A tyrosine stood on one helix of the target, an iron-sulfur cluster assembly protein from Fervidibacillus. Around it lay two phenylalanines, a proline-containing loop and a rim of charged side chains. The binding effects described here, like the structures, were computed rather than measured and may be mistaken.

The target sequence: MKIIERCYEELKYVFDPELAVNIVDLGLIDHIDLTDDHSVTVTMNVLEHTKKDDIACLVKGVKYALRFVDGIEKVKVNIVSNPSWTPERMNEQMKKQLIG

The starting binder, a 94-residue minibinder: MSRRERRRILARALAHIFARALRYMRRRGRKRPDEELLEEALDYALDIYRQFPRADDGAFDSLYDALREDGGFGEEEARYIFEYIIDRLREFAR

Modelled complex:
Amino acid sequence: MKIIERCYEELKYVFDPELAVNIVDLGLIDHIDLTDDHSVTVTMNVLEHTKKDDIACLVKGVKYALRFVDGIEKVKVNIVSNPSWTPERMNEQMKKQLIG
Amino acid sequence: MSRRERRRILARALAHIFARALRYMRRRGRKRPDEELLEEALDYALDIYRQFPRADDGAFDSLYDALREDGGFGEEEARYIFEYIIDRLREFAR
């Protein structure tokens, strides 16, 4: 399994505490970049009105989760609002559960 | 979501945090947890507990079982982690 794929598998154990849903299924992850220096940069959204403390918790969770991926020594997290998150970014199972 | 369901989700989330750390150490040939990694795991677990909606210490009743079932810990390991976690989380949760 490639390093980026392993990152996504580990991020399924990081979840939004308010919704009790993992951040991959919520569609919060925009993309993940791997560099030659064994660094990973995760570019992700947060849900509208997510509080500062909750954002810090998500960042901590991403960094924690990715330390378990062999070959990664450094993790950076970029929080972006452009493009903005929409419910269409959720997988179909989760969309049904949250939206109906 | 019922209070019982939220307690189970919280217990599993906490158990997974520590299970990932121990499985990682085992793959690297360690038999005992790295205390620095366990402290990092606990720090993250406390953030999760603080932010989880309507979190309460009833989740701790299920934590040992979650460590055994979802975490894949043997009896001795689950007991060690449970004792390490529960004292610190209960003090935070008061």

The binder laid its first two helices across this site, with Ile17, Glu40, Ala41 and Tyr44 gathered around that tyrosine, the target's Tyr64. Each trial altered the working design, meaning the best so far. Substituted residues always belonged to the binder, and the partners they touched to the target.

## Trial 1

Arg20Gln and Tyr24Asp changed two first-helix residues that rested against the target's Phe68; the arginine also formed a salt bridge with Glu10. The pair was predicted to be tolerated, with about the same standing, and the working design stayed. Both replacements still touched Phe68, and glutamine hydrogen-bonded to Glu10, perhaps standing in for the charge pair.

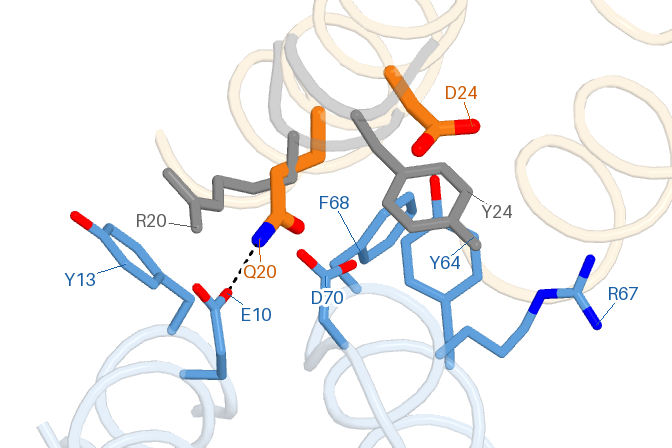
Arg20Gln and Tyr24Asp near the target's Glu10 and Phe68, with old side chains gray, new ones orange and target residues blue. Dashes in these pictures mark polar contacts in a single prediction; a bond that most other predictions lack is treated as absent in the text.

## Trial 2

Leu14Ile, Ala21Leu and Gln51Tyr came together. Leu14 had no steady partner, Ala21 touched Phe68, and Gln51, on the second helix, met Pro17, Asp54, Cys57 and the Asp53 backbone. Predicted binding was improved, and all three were kept. Leu21 stayed against Phe68, while Tyr51 lay against Pro17 and Glu18 and hydrogen-bonded to Asp54. The binder's Arg6 also gained hydrogen bonds to that loop's backbone, though a few nonpolar contacts disappeared elsewhere. A ring with a hydroxyl plausibly suited a proline beside an acid, but its share of the gain was not isolated.

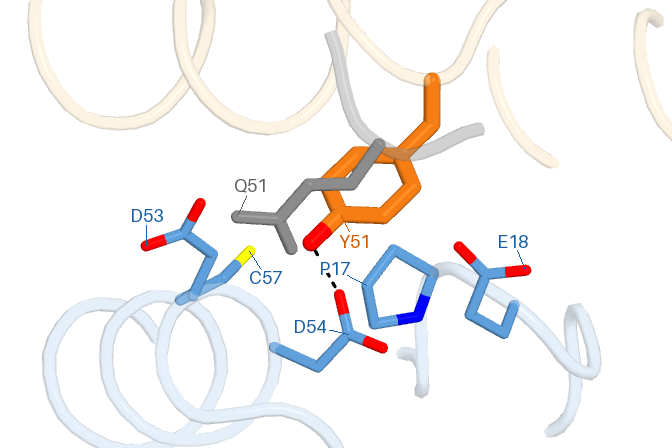
Gln51Tyr beside the target's Pro17, Glu18 and Asp54.

## Trial 3

Arg20Gln returned, again replacing the partner of Glu10 and Phe68, now alongside Phe52Leu at a loop position without steady target contact. This combination was predicted to be severely damaging. Gln20 hydrogen-bonded to Glu10 but left Phe68, and the binder's Arg28 lost a salt bridge to the target's Asp70. Since glutamine had been tolerated earlier, the changed background or Phe52Leu may have mattered.

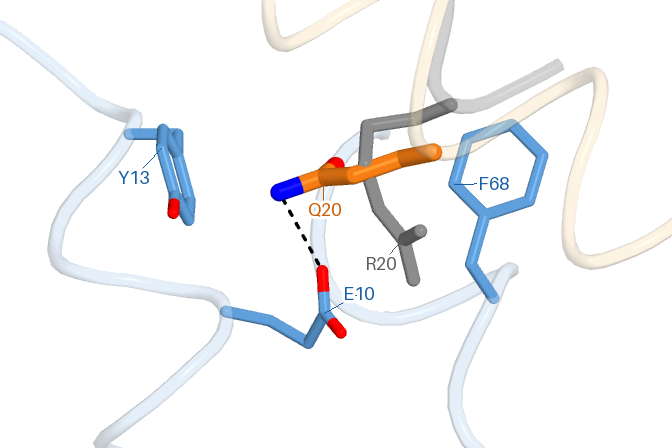
Arg20Gln with the target's Glu10, Tyr13 and Phe68.

## Trial 4

Arg20Met, Leu37Phe, Ala41Phe and Tyr51Phe altered the partners of Glu10, Phe68, Tyr64 and Asp54, respectively. Predicted binding was greatly reduced, and the binder could not be placed reliably. Two polar links had lost their donors, and a ring at position 41 may have crowded Tyr64.

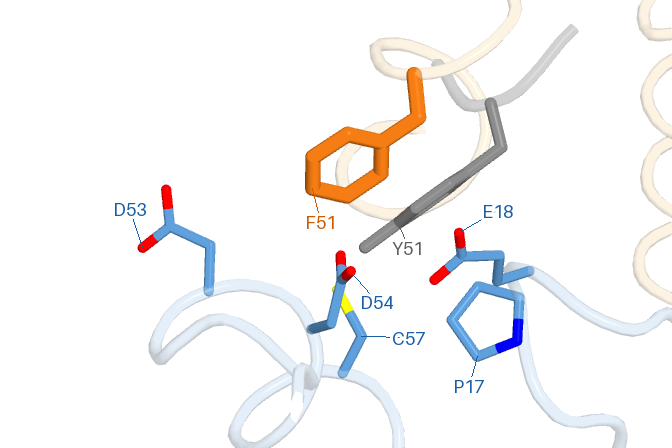
Tyr51Phe near the target's Pro17, Glu18 and Asp54.

## Trial 5

His16Leu and Leu37Glu replaced residues touching Tyr13 and Phe68. With them came Arg27Glu, where arginine only grazed Phe68 and Asp70, and Asp43Lys, where aspartate paired with Lys60. The set was predicted to be highly damaging. Leu16 reached both Tyr13 and Phe15, but the other three held no steady contact. Lysine facing lysine and an acid beside an aromatic ring were both plausible liabilities.

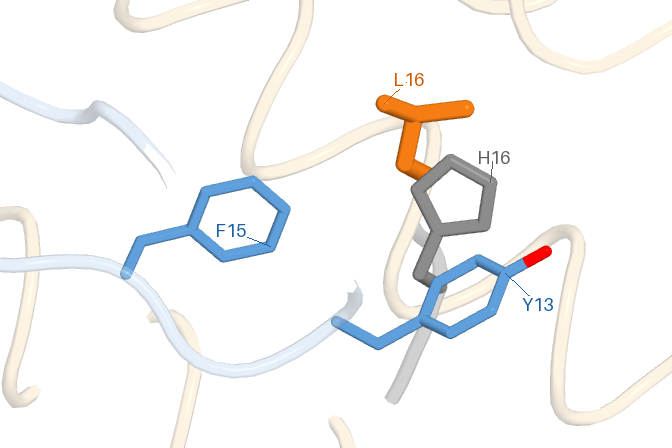
His16Leu beside the target's Tyr13 and Phe15.

## Trial 6

Tyr24Arg and Tyr44Pro exchanged one ring lying on Phe68 and another spanning Lys60, Gly61 and Tyr64. Predicted binding was sharply reduced, leaving no dependable model of the complex. Proline lacks the backbone hydrogen a helix needs, so it may have distorted the second helix while also uncovering Gly61.

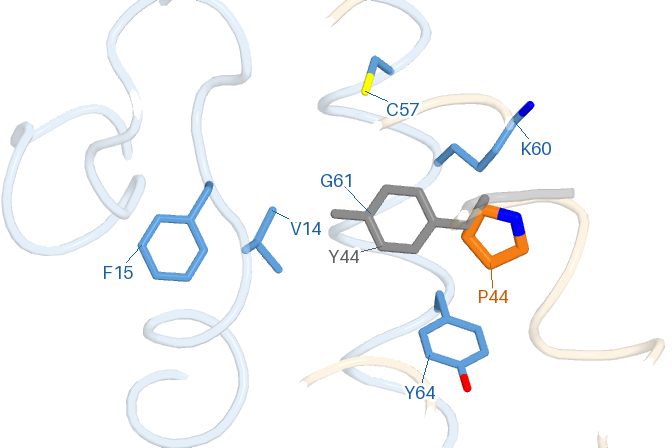
Tyr44Pro, overlaid on the working design's pose, near the target's Lys60, Gly61 and Tyr64.

## Trial 7

Ile9Arg, Tyr44Phe and Tyr51Ile changed the residues covering Phe15 and Ala20, the Lys60 to Tyr64 stretch, and the Pro17 and Asp54 patch. Asp70Ala changed a third-helix residue with no steady partner. Together they were predicted to be very damaging. Arg9 lost Phe15, Phe44 lost Tyr64, and Ile51 touched Asp54 without hydrogen-bonding to it. The cost may have accumulated across these sites.

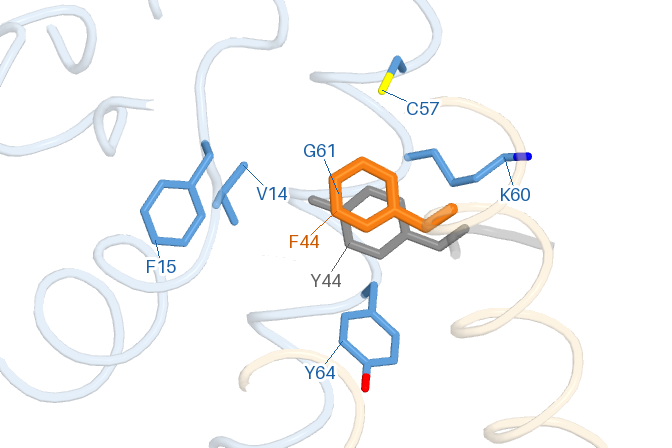
Tyr44Phe with the target's Lys60, Gly61 and Tyr64.

## Trial 8

Arg20Lys, Ala41Ile and Asp47Arg acted on the partners of Glu10, Tyr64 and Lys60, in that order. Predicted binding was much reduced, and the binder's position became uncertain. Lysine preserved the charge at position 20, but Arg47 turned a salt bridge into a possible repulsion, and branched isoleucine may have been too bulky against Tyr64.

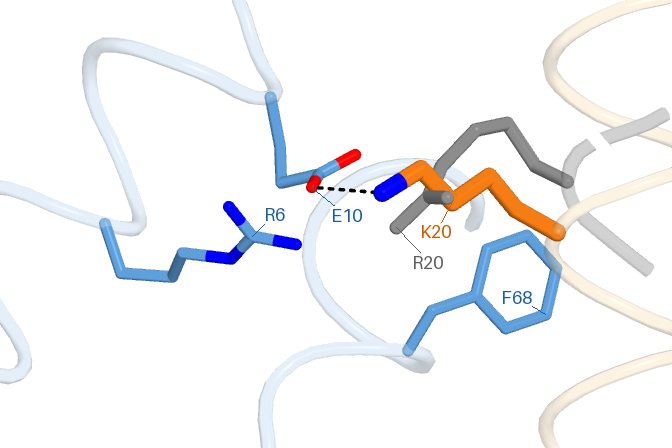
Arg20Lys near the target's Glu10 and Phe68.

## Trial 9

Arg20Leu, Glu40Trp and Asp47Leu replaced residues that formed salt bridges with Glu10, Arg67 and Lys60, while Tyr24Trp enlarged a ring on Phe68. The four were predicted to be strongly damaging, and no convincing pose emerged. Hydrophobic side chains probably left the target's charged rim poorly compensated.

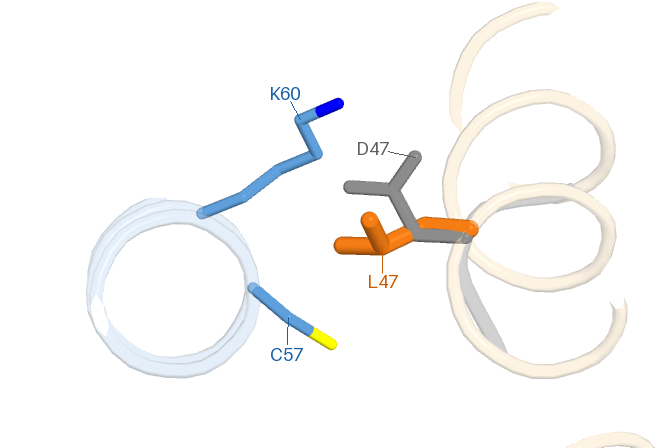
Asp47Leu, overlaid on the working design's pose, beside the target's Cys57 and Lys60.

## Trial 10

Arg28Ala, Leu37Ala, Glu40Lys and Tyr51Phe changed the partners of the target's Asp70, Phe68, Arg67 and Asp54, respectively. Predicted binding was heavily reduced, with no trustworthy placement. Lys40 would have faced a like charge, and the other three removed atoms that had made contacts, so several causes were possible.

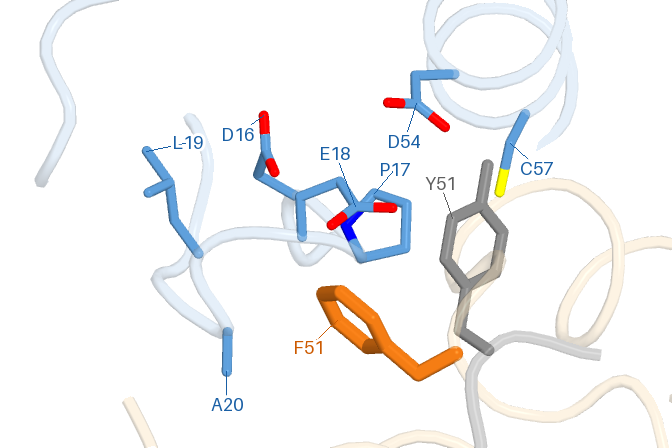
Tyr51Phe, overlaid on the working design's pose, near the target's Pro17 and Asp54.

## Trial 11

Asp47Ser replaced one of two aspartates paired with Lys60. It came with Pro53Arg, Phe60Glu and Ser62Ala, at loop and third-helix positions lacking steady target contact. The group was predicted to be advantageous and entered the working design. Ser47 settled against Cys57, the binder's Arg20 gained a hydrogen bond to the Phe68 backbone, and its Leu37 regained Arg67. The lost salt bridge was apparently dispensable, perhaps because the binder's Asp43 still served Lys60.

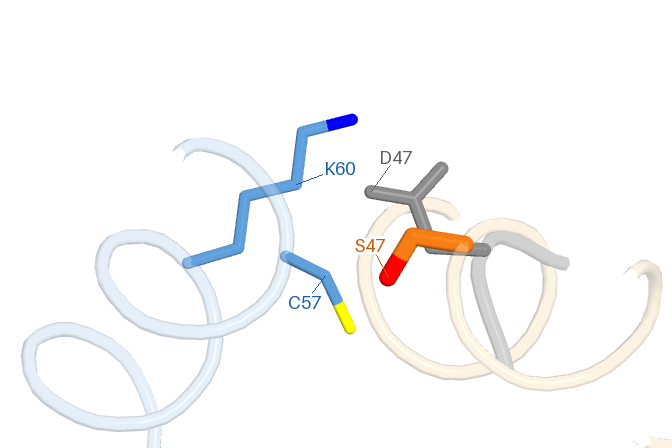
Asp47Ser between the target's Cys57 and Lys60.

## Trial 12

Ile9Lys changed the residue lying against Phe15 and Ala20, and Glu40Leu the one that touched Tyr64 and paired with Arg67. Predicted binding was reduced, though less drastically than in the earlier losses. Lys9 retained only Ala20, and Leu40 merely brushed its former partners. A charge had replaced a nonpolar contact and a nonpolar group had replaced a charge, and either mismatch could have been responsible.

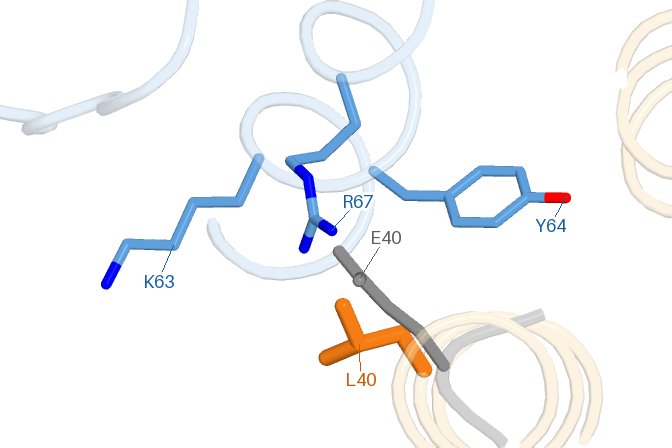
Glu40Leu near the target's Tyr64 and Arg67.

## Trial 13

Ala41Glu and Tyr44Phe both altered neighbors of the target's Tyr64, with Tyr44 also covering Lys60 and Gly61. The pair was predicted to be severely damaging, and the complex could not be modelled with confidence. Burying a larger, charged group at position 41 seemed a likely cause, although the missing hydroxyl could also have counted.

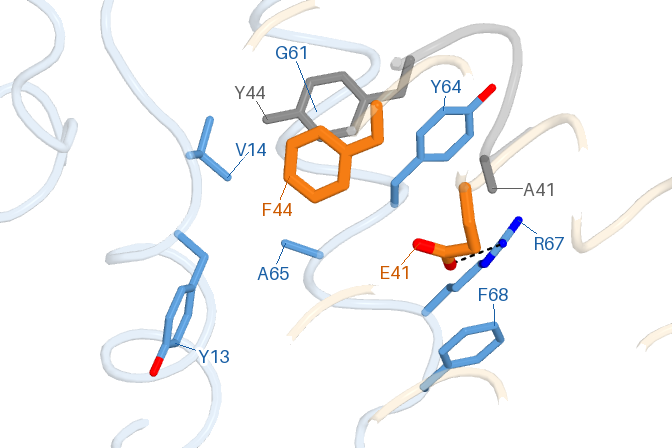
Ala41Glu and Tyr44Phe around the target's Gly61 and Tyr64.

## Trial 14

Arg6Val replaced the residue hydrogen-bonded to the backbone of Pro17 and Glu18. Leu21Lys changed a contact with Phe68, and Arg28Lys a salt bridge to Asp70. Predicted binding was greatly reduced, with the pose left unresolved. Valine's side chain could not donate those hydrogen bonds, and Lys21 may have brought an unwelcome charge to the aromatic patch.

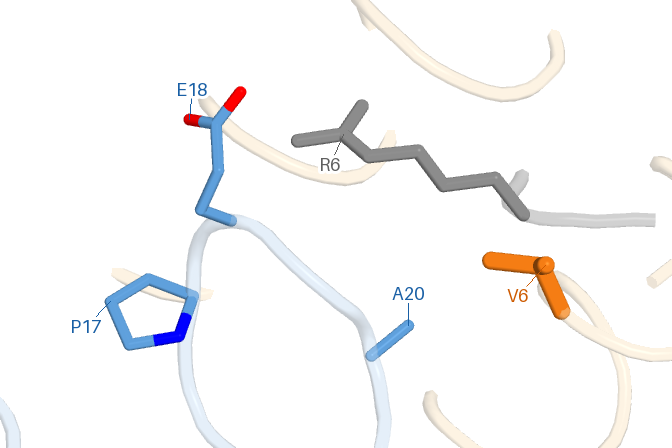
Arg6Val beside the target's Pro17, Glu18 and Ala20.

## Trial 15

Ala19Val, at a position without steady target contact, accompanied a second appearance of Tyr24Asp, where the ring lay on Phe68. Predicted binding was improved, and both were carried forward. Asp24 still touched Phe68; the binder's Leu21 lost that contact, but its Arg27 gained a salt bridge to the target's Asp70. Aspartate, one helical turn away, may have helped position that arginine, though valine's role was not separated.

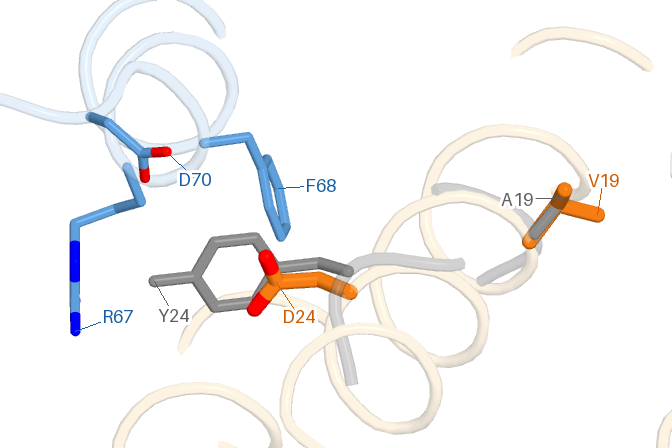
Ala19Val and Tyr24Asp, with the target's Arg67, Phe68 and Asp70.

## Trial 16

Ala59Leu and Phe92Leu lay in the third and fourth helices, where neither original residue steadily touched the target. They were predicted to be advantageous and were kept. Neither leucine made a steady contact, but the binder's Arg50 gained a salt bridge to Asp54. Any effect was presumably indirect, since their contacts did not explain it.

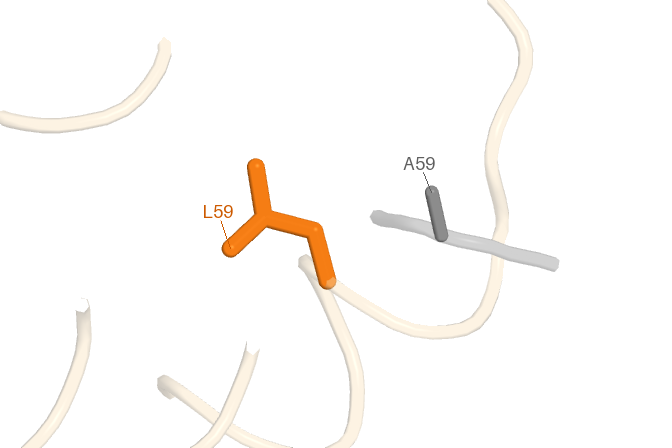
Ala59Leu, with no target residue close enough to be drawn.

## The resulting design

That variant was the best overall, with a confidently modelled interface and predicted binding greatly improved over the start.

Its sequence: MSRRERRRILARAIAHIFVRLLRDMRRRGRKRPDEELLEEALDYALSIYRYFRRADDGLEDALYDALREDGGFGEEEARYIFEYIIDRLRELAR

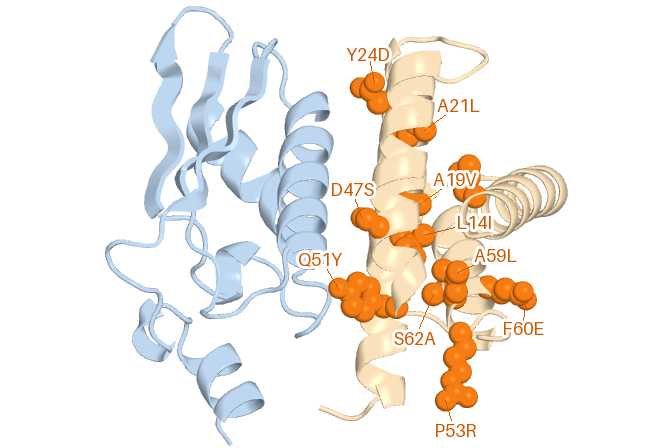
The final complex, with the target pale blue, the binder pale orange and side chains differing from the start as orange spheres.

Because substitutions always came in groups, the preferences at single positions remained inferences. At the center, the predictions favored nonpolar cover: the binder's Ile9, Leu10 and Ala13 over the target's Phe15, Pro17 and Ala20, and its Ile17, Leu37, small Ala41 and aromatic Tyr44 around Tyr64, with Leu37 also reaching Phe68.

At the rim, they favored complementary charges. Binder arginines at positions 20, 27, 28 and 50 met the target's acidic Glu10, Asp70, Asp53 and Asp54, while the binder's Glu40 and Asp43 met Arg67 and Lys60. The binder's Arg6 and Tyr51 supplied hydrogen bonds to the Pro17 backbone and to Asp54, and short polar side chains sufficed at positions 24 and 47.

The predictions disfavored combinations that enlarged Ala41, replaced Tyr44, removed the Tyr51 hydroxyl, put a charge at position 9, took the acid from position 40, or set positive side chains opposite the target's Lys60 and Arg67.